Side-chain changes in a minibinder against an IPExxxVDY family protein

The starting design is a helical minibinder of 88 residues that lies against its target, an IPExxxVDY family protein, mainly through its second helix.

Starting design: NSEKEIEVQKILKRFKKRIEYLEKVDLGEYTDEIYSRRIINKGMMIIGGLKDKKIYKKQSIEFLESLLKYEKVKEYAEERLKLVKELN

Target: MITEIEQETLDIDWFFTDGKYIGFMASGGGKLPNSVAESKEEHQVLVNYFRNLPEVSDVLVNLELDSLLIKTFGSGADERYLENYISMTKKGLYSYDKTVLSNFLDPHYHLVAIPKEPLKLENLPQDILDIISKTRFLNHIENFLEINILEIN

Modelled complex:
Amino acid sequence: MITEIEQETLDIDWFFTDGKYIGFMASGGGKLPNSVAESKEEHQVLVNYFRNLPEVSDVLVNLELDSLLIKTFGSGADERYLENYISMTKKGLYSYDKTVLSNFLDPHYHLVAIPKEPLKLENLPQDILDIISKTRFLNHIENFLEINILEIN
Amino acid sequence: NSEKEIEVQKILKRFKKRIEYLEKVDLGEYTDEIYSRRIINKGMMIIGGLKDKKIYKKQSIEFLESLLKYEKVKEYAEERLKLVKELN
């Protein structure tokens, strides 16, 4: 189990699905969904799998990202902020970042980037599909610029 | 303005605690590098939000220098320090 101390003190990569597509989240020291925190072993399997995917997709950075970051942090996105999110998005993952970094329980993540060639859940190896399906967003991620993780198992 | 600077420093203090913890654990070389770069990049973006070039240079140098004692982030922190010190 990933402890709440570990969750609060790390910026953890985690993954979820809406049943069709795959999302990447940088936790920013926030509380993880129970399905993610439950098994360090399964979390590490997902991290290893997605880390090793080829970067094959073009990327669209969220057009509203600059205005959101200016409101939240006083500064728009720069190339160094974006680099990890773009790298993961080139692998076919929608990428998100925790919006309120000062609040462990705040459940809101903002969209950073969209893959033009999104990875599909149905194309994952069965063992990866079985793990990530435990962390399910109950709506279609294409329709949202913000994810409320209370709507994730 | 000074209220915004105080809030920035509170966030940077939390980021330093994350880097300090990252030094104590072993998440693997690649994961440690990605997490440490992400923390530094977000920290400097937040300092940039103060919209003052002198404050940006000063606080970025202070933030980055405070990280040089952490081996996992030292190389990247030195890279960013070199760039920031070259600002007018």

On binder helix 2, Y35, R38 and K42 meet an acidic patch formed by target D11, D13 and D97, while M45 and I46 rest on target F73. Helix 1 covers target T9 and L10, and helix 4 passes target R80. All structures and outcomes here come from a computer model, so they are plausible but have not been measured.

Each round makes one change to the reference, the best design so far, which at first is the starting design.

Binder Y76, on helix 4, hydrogen-bonds to target R80. What does Y76R do? Predicted binding stays about the same, and the reference stands. The arginine finds no lasting partner on the target, which suggests that the tyrosine's hydrogen bond contributes little.

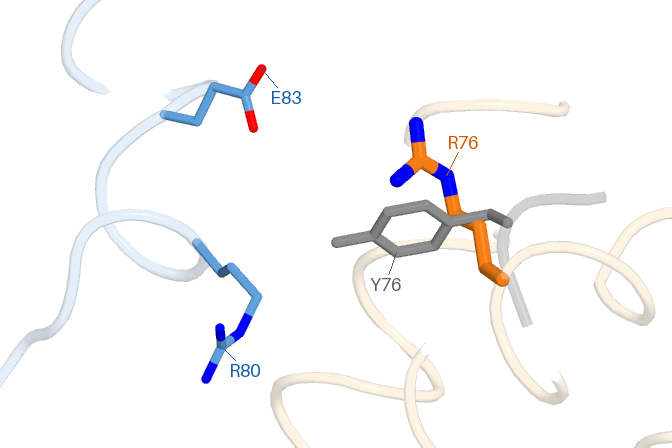
Y76R near target R80 and E83, with the old side chain gray, the new one orange and target residues blue. Here and below, any dashes link polar atoms that lie close in one sampled model; the description keeps to bonds found in a majority of the models.

Binder R38, on helix 2, forms salt bridges with target D11 and D13, hydrogen-bonds to N84 and the D11 backbone, and lies against D11 and A26. How does R38W fare? It is a far poorer predicted binder and is set aside. The model cannot place this variant reliably, probably because a bulky, neutral ring cannot replace arginine's charge and hydrogen bonds in an acidic site.

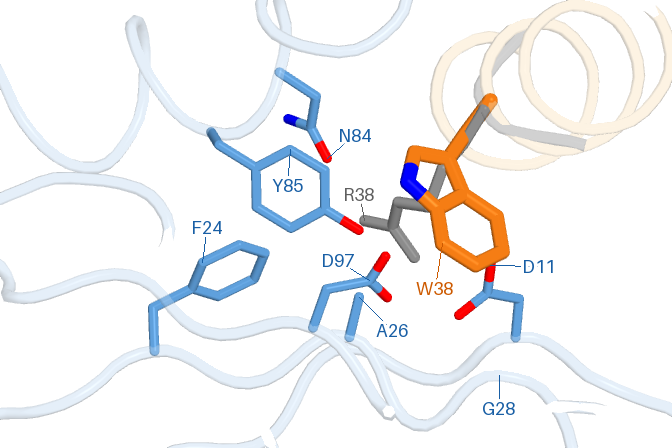
R38W laid onto the earlier design's pose, among target residues including D11, A26, N84 and D97.

Binder I46, on helix 2, touches target F73. What follows from I46F? The change is computed to be strongly favorable and enters the reference. The phenylalanine contacts both F73 and L101 of the target. Binder K42 also reaches F73, and binder M45 gains contact with target L69 and a backbone hydrogen bond to S75, although binder R37 loses its salt bridge to target E83. The ring likely fills a hydrophobic space that isoleucine leaves partly empty.

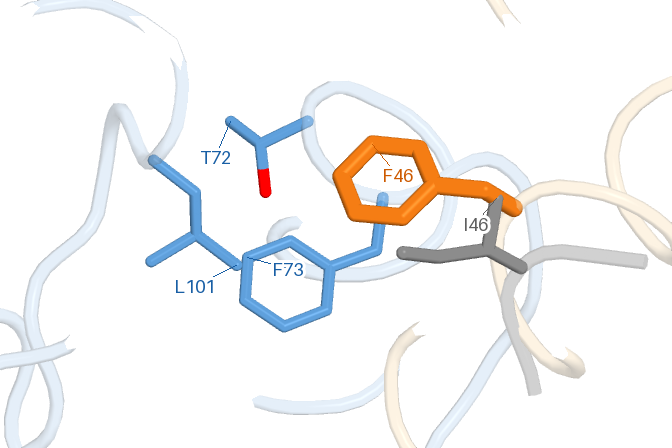
I46F beside target T72, F73 and L101.

Binder L83, on helix 4, only grazes target R80. Does L83E matter? It is predicted to strengthen binding and is carried forward. The glutamate makes a salt bridge with target R80. Binder R37 and the binder's own R80 also lie near that arginine, so an added negative charge plausibly eases a crowding of positive ones.

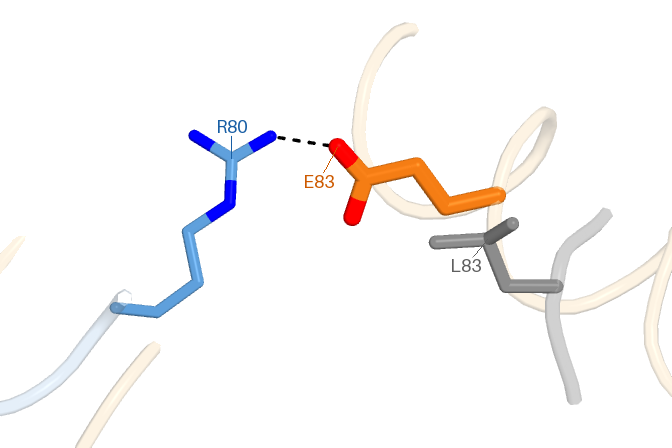
L83E beside target R80.

Binder N41, on helix 2, rests against target R80 and hydrogen-bonds to its backbone and to target E83. What happens with N41W? This change is computed to be highly unfavorable and is dropped. Tryptophan still touches R80, but the hydrogen bonds disappear. Helix 1 also trades contacts at target T9 and L10 for others at I5, E8 and S102, hinting that the large ring shifts the binder.

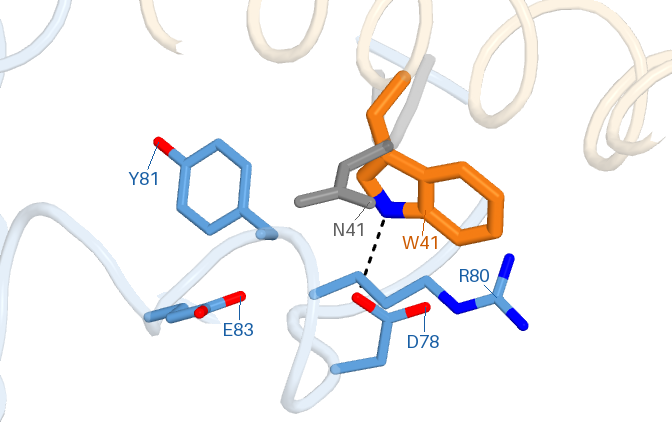
N41W among target D78, R80, Y81 and E83.

Binder G48, on helix 2, brushes target S75. What is the effect of G48R? The variant is a better predicted binder and becomes the reference. The arginine lies along target S75 and D78 and forms a salt bridge with D78. Its length and charge appear to engage a loop that glycine, lacking a side chain, can hardly reach.

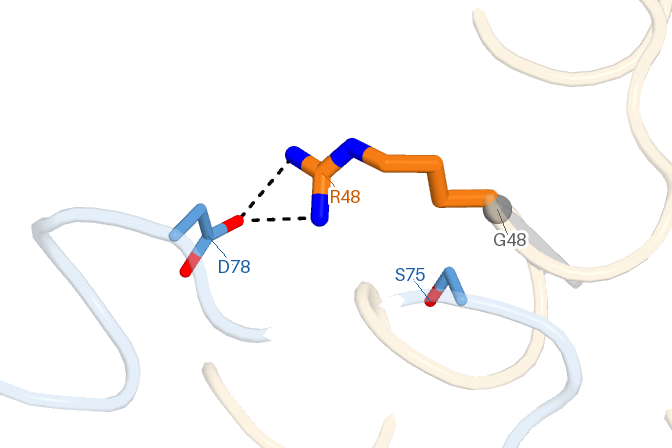
G48R beside target S75 and D78.

Binder G28, in the loop before helix 2, has no consistent contact with the target. How does G28D compare? It is computed to be roughly neutral and is not kept. The aspartate only skims target Q44 and R51, apparently too loosely for its charge to count. Elsewhere, binder R18 gains a hydrogen bond to the backbone of the target's G28, while binder I34 leaves target R51.

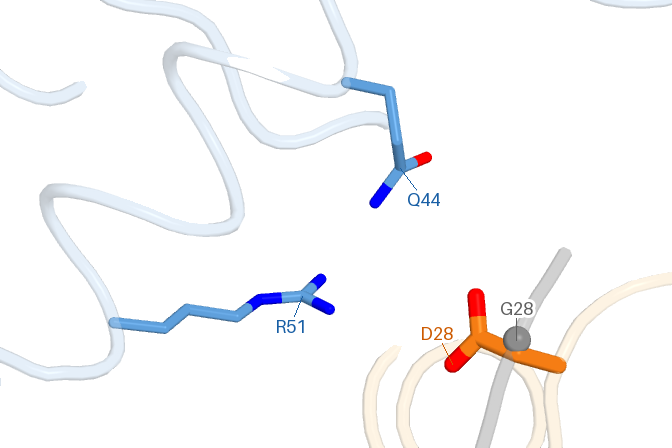
G28D near target Q44 and R51.

Binder F46 lies against target F73 and L101. What does F46L bring? It is predicted to weaken binding, so phenylalanine stays. Leucine keeps the F73 contact but misses L101, as isoleucine does. Hydrophobic character alone seems insufficient without the reach of the ring.

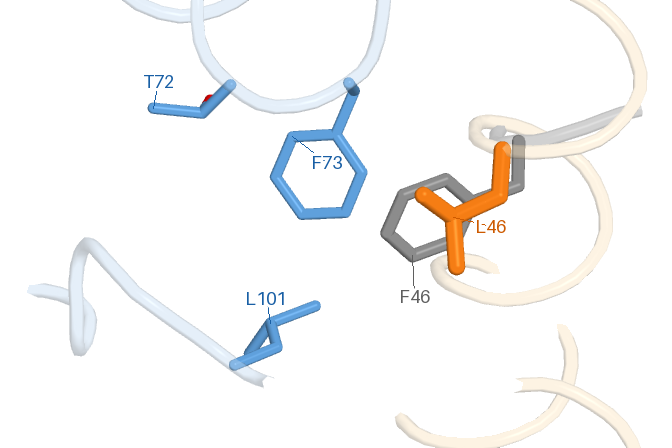
F46L beside target T72, F73 and L101.

Binder N41 touches target R80 and hydrogen-bonds to its backbone in the current reference. How does N41F turn out? The result is a much poorer predicted binder, and the reference is unchanged. The ring meets target R80 and Y81, but the backbone hydrogen bond is gone, as is a salt bridge that this reference has between binder R37 and target E83. Added packing apparently cannot repay those polar contacts.

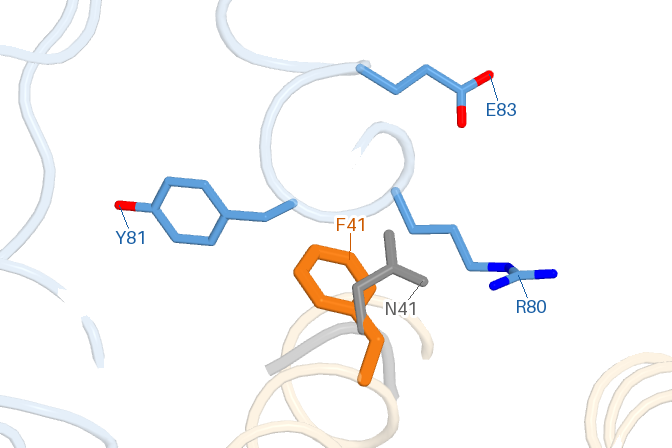
N41F among target R80, Y81 and E83.

Binder R38 still engages target D11, D13, A26 and N84, and now also sits near the like charge of target R51. What does R38W do in this setting? It is predicted to weaken binding greatly and is rejected. Again no dependable placement emerges. Any relief from repulsion by R51 seems small beside the loss of the arginine's polar network.

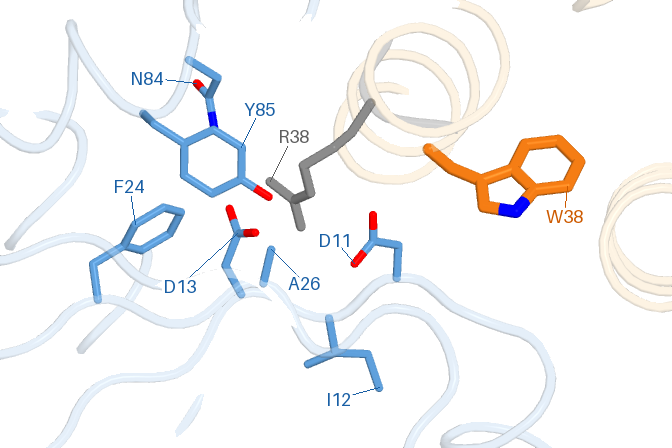
R38W among target residues including D11, D13, A26 and N84.

Binder L22, on helix 1, rests on target L10. What comes of L22E? The change is computed to be unfavorable, and leucine is retained. Glutamate makes no stable target contact, binder Y35 loses its hydrogen bond to the target D13 backbone, and binder R38 loses its packing against D11. A charge probably suits this hydrophobic spot poorly and loosens the neighboring interface.

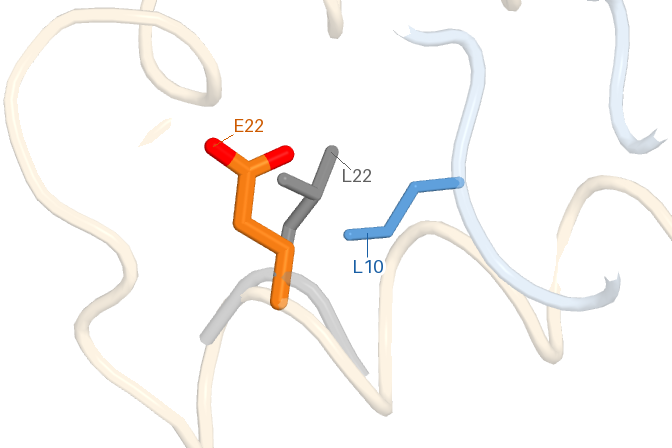
L22E beside target L10.

Binder F46 spans target F73 and L101. Where does F46W lead? It gives a far poorer predicted binder and is not adopted. Tryptophan touches F73 but not L101, and binder I34 and K42 lose contact with target R51 and Y81, respectively. Since isoleucine and leucine also miss L101, the site seems to select for phenylalanine's shape more than for sheer size.

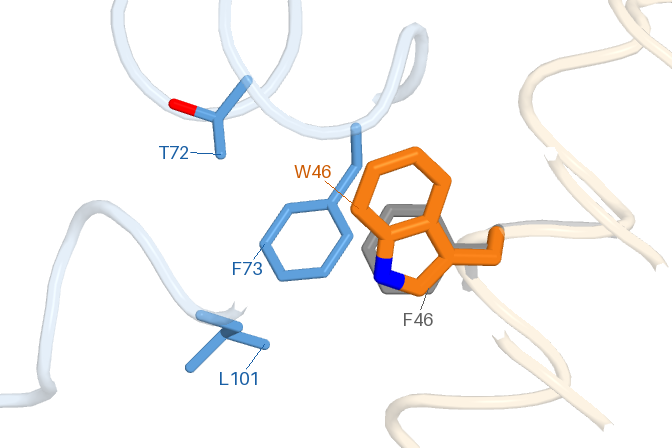
F46W beside target T72, F73 and L101.

Binder N41 sits against target R80, hydrogen-bonded to its backbone. What about N41K? Lysine is predicted to weaken binding sharply, so asparagine remains. The lysine touches R80 and forms a salt bridge with target E83, but binder R37 loses its own bridge to that residue. Tryptophan, phenylalanine and lysine all forfeit the backbone hydrogen bond, which suggests that the position needs a short amide able to make it.

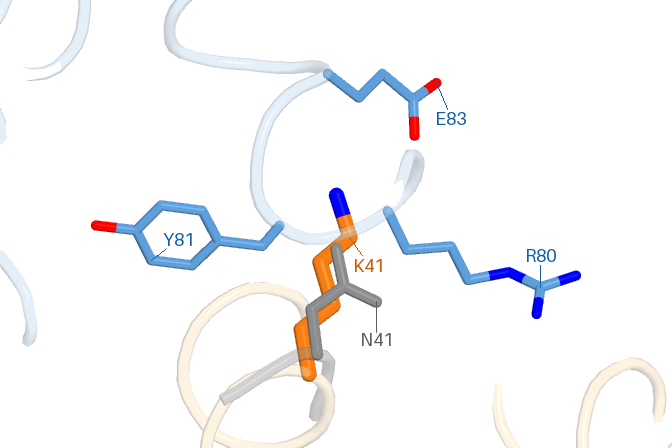
N41K among target R80, Y81 and E83.

Binder R38 pairs with target D11 and D13 and also contacts A26 and N84. How does R38N perform? It is a poorer predicted binder and is passed over. Asparagine keeps only some packing against D11. The penalty is milder than with tryptophan, perhaps because a small polar group still fits the site, though it lacks arginine's reach and charge.

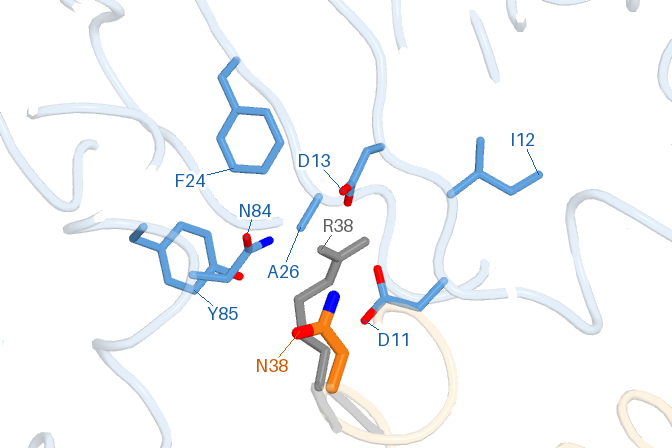
R38N among target residues including D11, D13, A26 and N84.

Binder G49, on helix 2, makes glancing contact with target F73, G74 and S75. What results from G49H? It is computed to be very unfavorable, and glycine stays. Histidine lies against F73 and hydrogen-bonds to the backbones of F73 and G74. Other contacts appear too, but binder L27, I34 and K42 come away from target L10, R51 and F73, respectively. The contacts alone do not explain so large a penalty, though a side chain here may wedge the helix out of position.

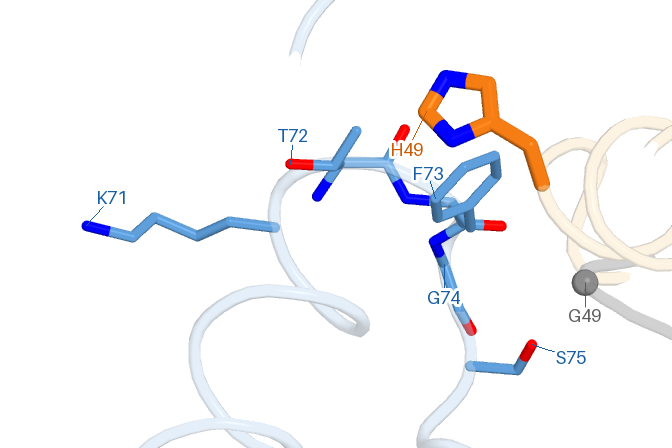
G49H beside target K71, T72, F73, G74 and S75.

The best design overall carries I46F, G48R and L83E, and is a far better predicted binder than the start, with a confidently modelled interface.

Final design: NSEKEIEVQKILKRFKKRIEYLEKVDLGEYTDEIYSRRIINKGMMFIRGLKDKKIYKKQSIEFLESLLKYEKVKEYAEERLKEVKELN

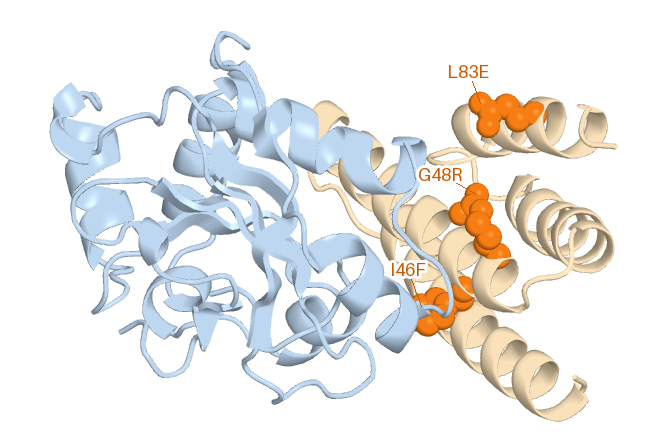
The final complex, with the target pale blue, the binder pale orange and the side chains changed by I46F, G48R and L83E as orange spheres.

Against this target, the predictions favor an interface carried by binder helix 2. They call for arginine at 38 to meet target D11 and D13, asparagine at 41 to hold the target R80 backbone, and phenylalanine at 46 to span target F73 and L101. Around that core they favor complementary charges within reach of a partner, with arginine at 48 for target D78 and glutamate at 83 for target R80, along with leucine at 22 against target L10. Binder positions 28 and 76 seem indifferent to the changes tried. The predictions argue against losing the arginine at 38, placing larger residues at 41, using an aliphatic side chain or a bigger ring at 46, putting an acid at 22, or adding bulk at G49, even where such a change creates new contacts.